Designing a nanobody against an OB domain-containing protein

The target is an OB domain-containing protein from unclassified Acidobacteriota.

Target sequence: MADDPIRGTRALAFLLMVTGILASASCYRLTATSIGSIVKDASRYNGETVTVWGTVKERIDLPQLKCYVLDDGTGTIAVSTTGPLPTVGEKVHTRGRVEQAFAIGSRKIVGVIEPPRPKPTPMRRPPHGAIPPN

Starting nanobody, numbered sequentially along the chain: EVQLQASGGGLVQAGGSLRLSCAASRSYTGIWLSGWYRQAPGKQRELVASISGNGDRDYPDSVKGRFAISRDNAENTVYLQMNSLKPEDTAVYYCNTGITFGKSFWGQGTQVTVSS

All structures and binding effects here are computer predictions, not measurements.

What happens when the starting binder receives Arg26Tyr and Tyr28Val in CDR1 and Thr100Lys in CDR3?

Result: The modelled interface deteriorates. Arg26 had a salt bridge to target Glu58 and a hydrogen bond to the target's Arg59 backbone, while Tyr28 and Thr100 lay against target Ile60 and Ala78. The variant cannot be placed reliably, so its contacts are unknown. The starting design remains the baseline.

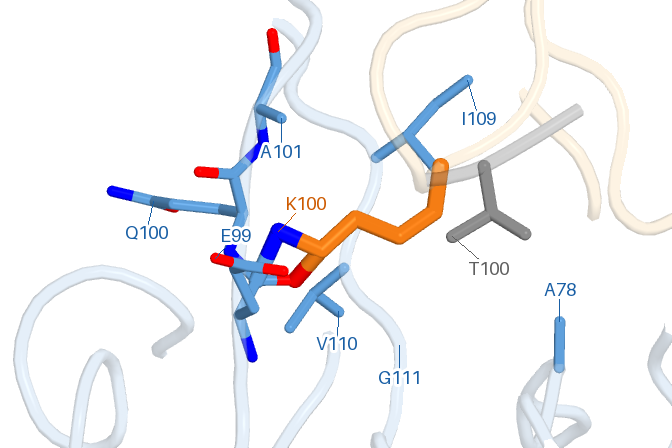
Thr100Lys near target Ala78 and Ile109, with the old side chain gray, the new one orange and target residues blue. Dashes in these pictures mark polar contacts in a single prediction; some don't hold up in repeat predictions, and the text doesn't count them.

What if Tyr28Val is paired with Phe101Asn in CDR3?

Result: The modelled interface deteriorates sharply, and the pose becomes uncertain. Binder Phe101 occupied a largely nonpolar pocket of target Leu65, Cys67, Ala78, Val79, Ser80, Gly111, Val112 and Ile113. Small, polar asparagine probably fills it poorly, though shrinking Tyr28 may also matter.

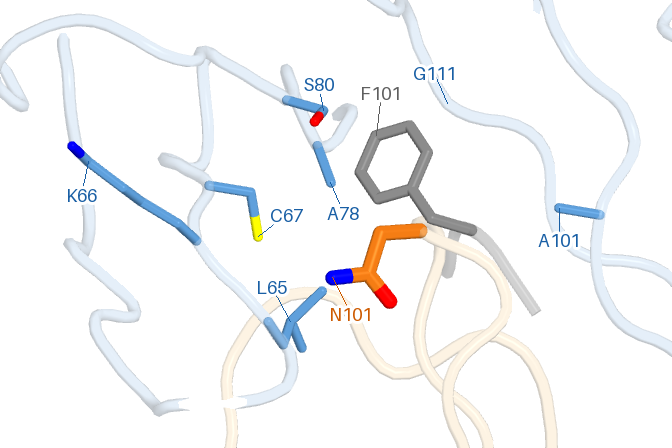
Phe101Asn, overlaid on the baseline pose, with target Leu65, Cys67 and Ser80.

How does the binder respond to Leu33Tyr, Gly98Val and Gly102Phe?

Result: A large deterioration leaves the modelled interface without a trustworthy pose. CDR1's Leu33 nestled among target Phe102, Ala103, Ile104, Arg107 and Ile109, and the two CDR3 glycines only grazed the target. All three replacements add bulk, so crowding is plausible.

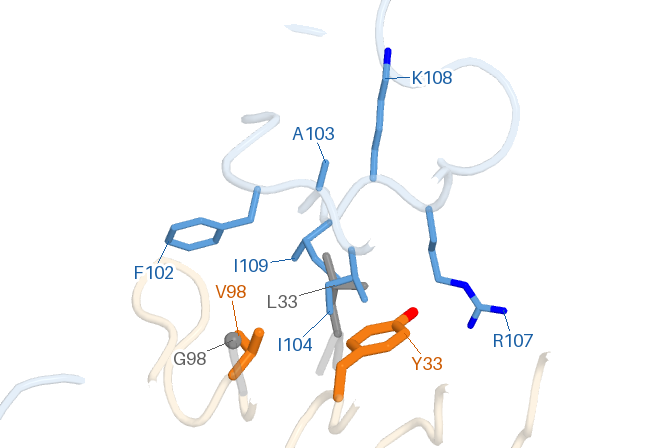
Leu33Tyr and Gly98Val beside target Phe102, Ile104 and Ile109.

What comes of Ile31Phe in CDR1 with Asp58Trp in CDR2?

Result: The modelled interface deteriorates greatly, with no dependable placement. Binder Ile31 rested on target Val69, Ile77 and Ala78, where a ring may not fit. Tryptophan also removes the charge behind binder Asp58's salt bridge to target Arg107.

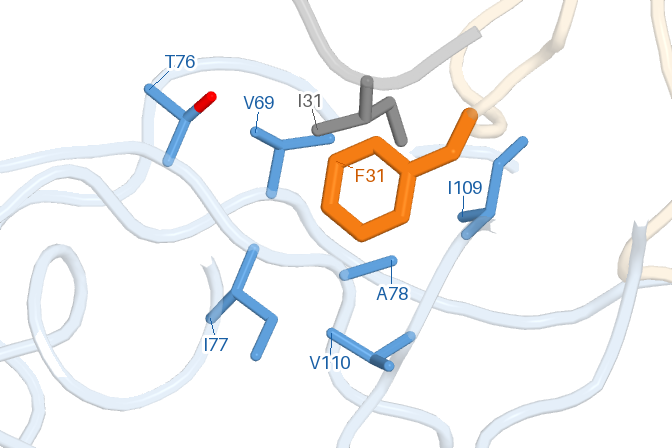
Ile31Phe, overlaid on the baseline pose, with target Val69, Ile77 and Ala78.

What do Leu33Phe in CDR1 and Ser52Ala in CDR2 do?

Result: Again the modelled interface deteriorates steeply, and the pose is unresolved. Binder Ser52 only brushed target Arg107, so suspicion falls on the rigid ring replacing Leu33 beside target Ile104 and Ile109, although neither mutation is tested alone.

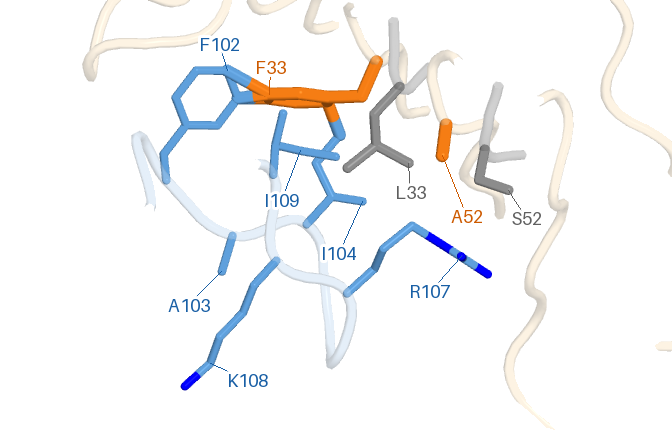
Leu33Phe and Ser52Ala near target Ile104, Arg107 and Ile109.

How does Ser52Arg with Phe101Ser fare?

Result: The modelled interface deteriorates severely, and no reliable pose emerges. Serine would leave most of binder Phe101's pocket empty, while arginine brings a positive charge near target Arg107, which could repel it.

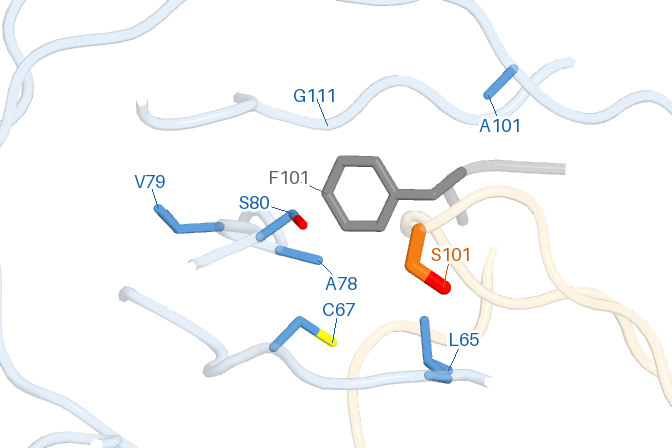
Phe101Ser, overlaid on the baseline pose, with target Leu65, Cys67 and Ala78.

What follows from Phe101Tyr and Ser104Arg, both in CDR3?

Result: There is a large deterioration in the modelled interface, whose geometry becomes uncertain. Tyrosine keeps the ring but adds a hydroxyl that the pocket may not accommodate. Arginine, far longer than the binder serine that touched target Phe102, could equally be responsible.

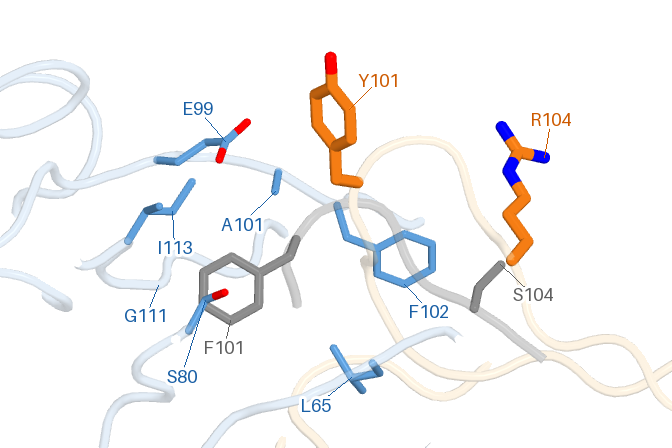
Phe101Tyr and Ser104Arg, overlaid on the baseline pose, with target Leu65, Ser80 and Phe102.

What is the effect of Leu33Thr with Phe101Gln?

Result: The modelled interface deteriorates heavily, leaving the binder's position in doubt. Both mutations put polar groups where hydrocarbon side chains met mostly nonpolar target surface, which probably sacrifices hydrophobic burial.

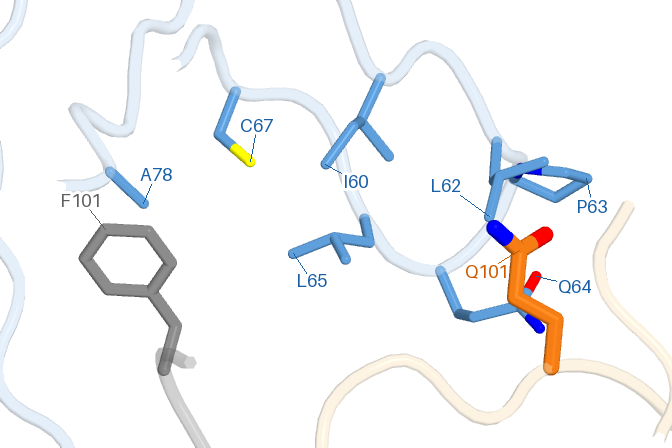
Phe101Gln, overlaid on the baseline pose, with target Leu65, Cys67 and Ala78.

What happens with Thr29Ser and Gly30Ser in CDR1 and Ile99Val in CDR3?

Result: The modelled interface improves. Binder positions 29 and 30 previously skimmed the target; now both serines hydrogen-bond to target Glu58, Ser30 through its backbone as well. Val99 keeps the contact with target Leu65, and binder Thr100 gains one with target Ile109. The binder loses Arg26's salt bridge, Tyr28's contact with target Ile60 and Ile31's with target Ile77. Small hydrogen-bond donors suit a carboxylate and may outweigh these losses. All three mutations enter the baseline.

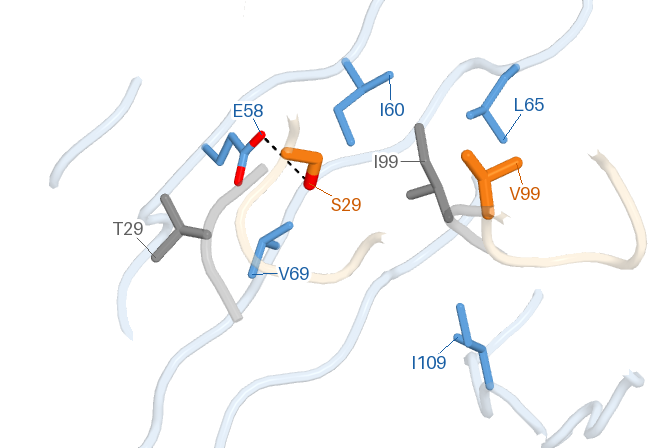
Ile99Val and Thr29Ser with target Glu58, Ile60 and Leu65.

How does this baseline take Gly35Arg, Ser52Tyr and Asn96Tyr, one in each CDR?

Result: The modelled interface deteriorates drastically, and the complex cannot be posed with confidence. The original residues sat at the fringe of target Ala103, Ile104 and Arg107. Light contact need not mean spare room, and these much larger side chains may collide with the target or disturb the binder.

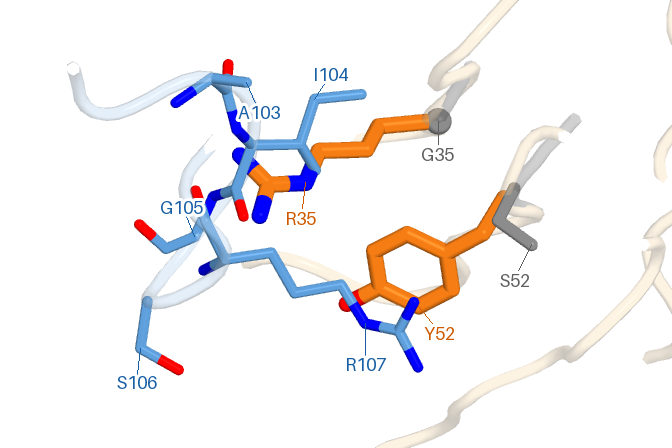
Gly35Arg and Ser52Tyr, overlaid on the baseline pose, with target Ile104 and Arg107.

What do Leu33Val and Thr100Val bring?

Result: The modelled interface is essentially unchanged. Binder Val33 keeps target Ile104 and Ile109 and trades Arg107 for Ala103, while Val100 meets target Ala78 and Ile109 as threonine did. Binder Ser50 and the Asp56 backbone gain hydrogen bonds to target Arg107, and binder Val2 reaches target Leu62, without net benefit. Neither mutation is kept.

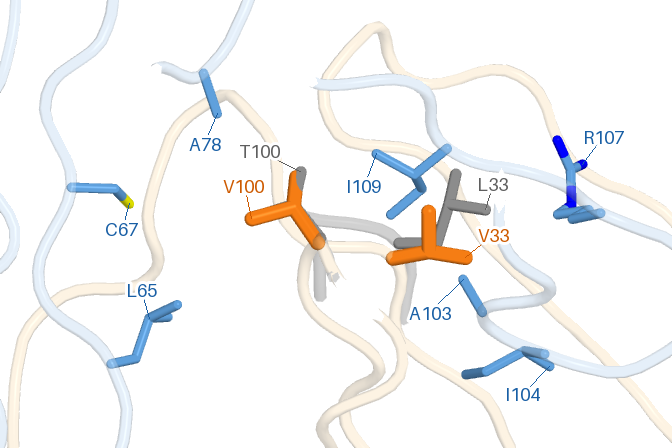
Thr100Val and Leu33Val with target Ala78, Ile104 and Ile109.

What about Gly98Ala and Thr100Pro in CDR3?

Result: This pair improves the modelled interface. Alanine's methyl group settles against target Ala103 and Ile104, which glycine scarcely reached. Proline retains the contacts with target Ala78 and Ile109. Both restrict backbone motion, so a stiffer loop may contribute alongside the added packing. Both join the baseline.

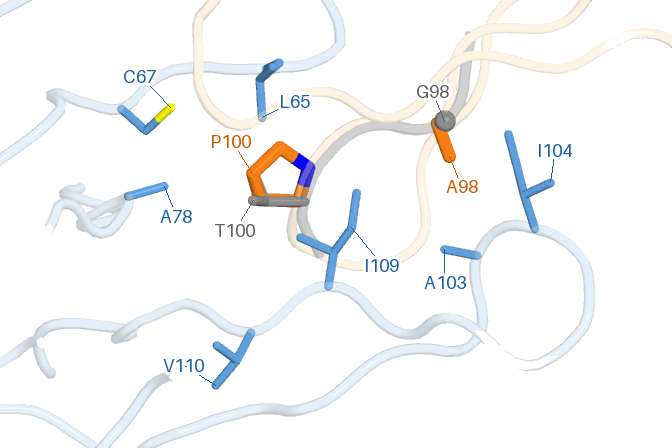
Thr100Pro and Gly98Ala with target Ala78, Ala103 and Ile104.

What happens when Leu33Val is combined with Val99Ala?

Result: The modelled interface improves, and both mutations are carried forward. Binder Val33 holds target Ile104 and Ile109 but releases Arg107, and Ala99 now only grazes target Leu65. Binder Ser50 and the Asp56 backbone hydrogen-bond to target Arg107, and framework Tyr37 meets target Ile104. Those hydrogen bonds also accompanied Leu33Val earlier, suggesting that valine makes room for them. That variant was neutral, however, so the gain may depend on Ala99 or the altered CDR3.

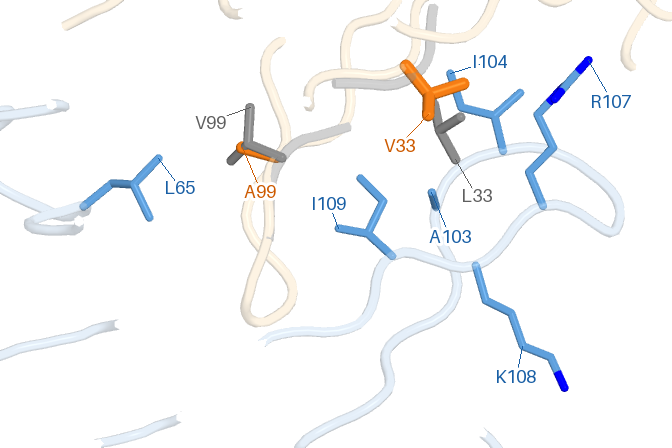
Leu33Val and Val99Ala near target Leu65, Ile104 and Arg107.

How do Ser29Asn in CDR1 and Asp56Trp in CDR2 fare?

Result: The modelled interface deteriorates sharply. Binder Asn29 touches target Glu58 without serine's hydrogen bond. Trp56 hardly reaches target Arg107, which loses its hydrogen bonds from binder positions 50 and 56, and binder Ile31 leaves target Val69. Weakening both polar anchors probably explains the drop.

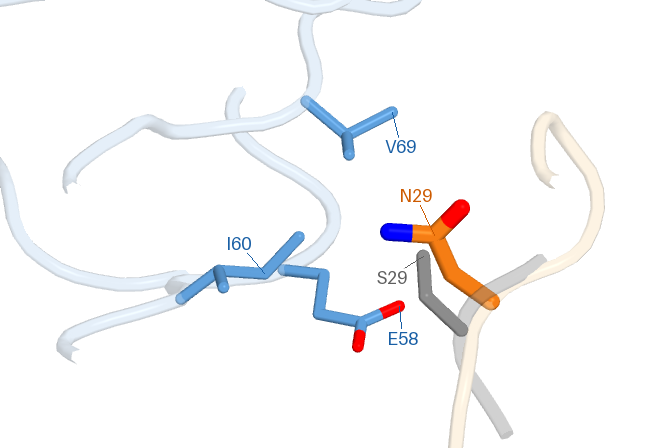
Ser29Asn with target Glu58, Ile60 and Val69.

What is the outcome of Ile31Asp, Ala98Pro and Gly102Thr?

Result: The modelled interface deteriorates greatly, and no credible pose remains. Aspartate puts a charge where binder Ile31 met nonpolar target Val69 and Ala78. Proline replaces the alanine against target Ala103 and Ile104 and, like threonine replacing the glycine near target Ala101, might distort CDR3.

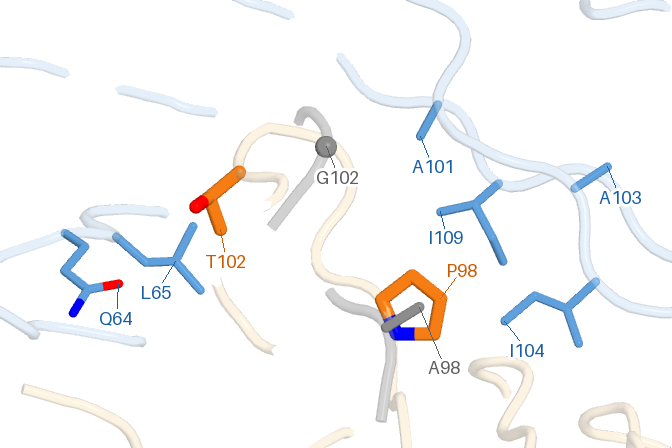
Ala98Pro and Gly102Thr near target Ala101, Ala103 and Ile104.

What do Ser30Tyr, Ser34Thr and Pro100Val do together?

Result: A large deterioration of the modelled interface follows. Binder Tyr30 lies against target Lys57, giving up serine's hydrogen bonds to Glu58. Binder Trp32 loses target Ile60, though Val33 gains target Arg107. Thr34 still just brushes target Ile104 and Val100 keeps proline's partners, so position 30 is the likeliest cause.

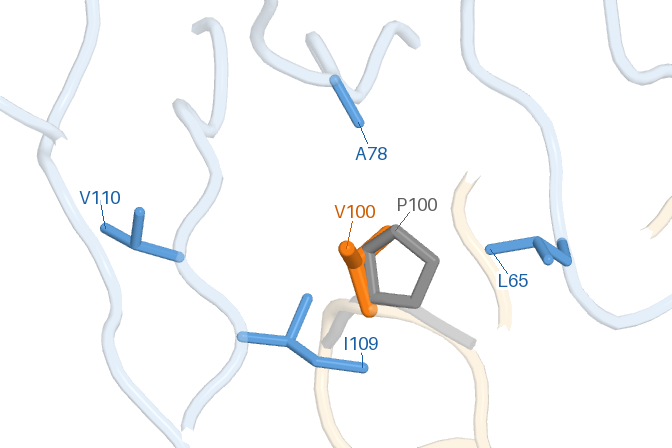
Pro100Val with target Ala78 and Ile109.

How does the binder respond to Arg26Lys and Phe101Gln?

Result: The modelled interface deteriorates. Binder Lys26 leans on target Leu62, which arginine only skimmed, and Val33 again reaches target Arg107. Gln101 hydrogen-bonds to target Ser80 but gives up the ring's broad packing, probably a poor exchange. The baseline stands.

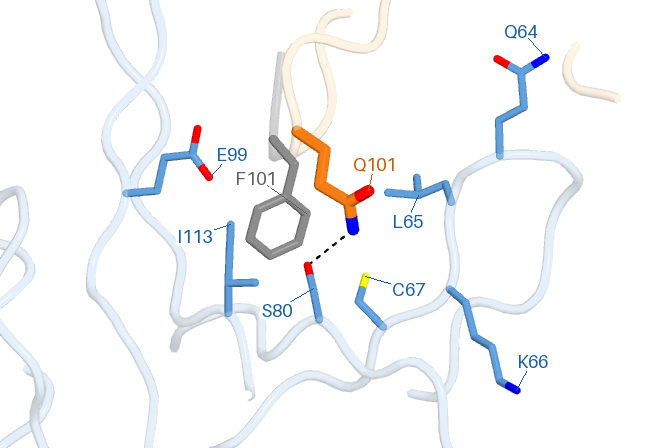
Phe101Gln with target Leu65, Cys67, Ser80 and Ile113.

The best design carries Thr29Ser, Gly30Ser, Leu33Val, Gly98Ala, Ile99Ala and Thr100Pro. Its modelled interface is confidently predicted and greatly improved over the start.

Final sequence: EVQLQASGGGLVQAGGSLRLSCAASRSYSSIWVSGWYRQAPGKQRELVASISGNGDRDYPDSVKGRFAISRDNAENTVYLQMNSLKPEDTAVYYCNTAAPFGKSFWGQGTQVTVSS

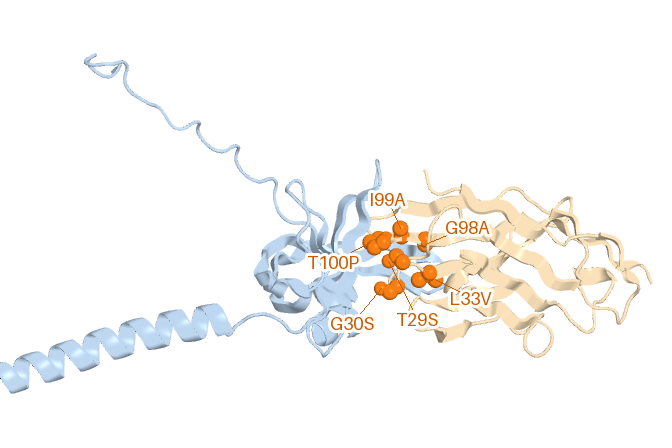
The final complex, with the target pale blue, the binder pale orange and side chains that differ from the start as orange spheres.

The predictions favor a binder that keeps Phe101 in the target pocket around Leu65, Cys67 and Ile113; every variant replacing it fares worse, though always alongside another mutation. They favor compact nonpolar residues nearby: binder Val33 and Ala98 against target Ile104, Pro100 against target Ala78 and Ile109, Ile31 against target Val69, and a small residue at 99. Binder Trp32 covers target Ile60, Leu62 and Leu65. The preferred polar anchors are binder Ser29 and Ser30 at target Glu58, and binder Ser50 and the Asp56 backbone at target Arg107. The predictions argue against bulky side chains around those anchors, aromatic rings at binder positions 31 and 33, and polar or charged replacements at 31, 33 and 101.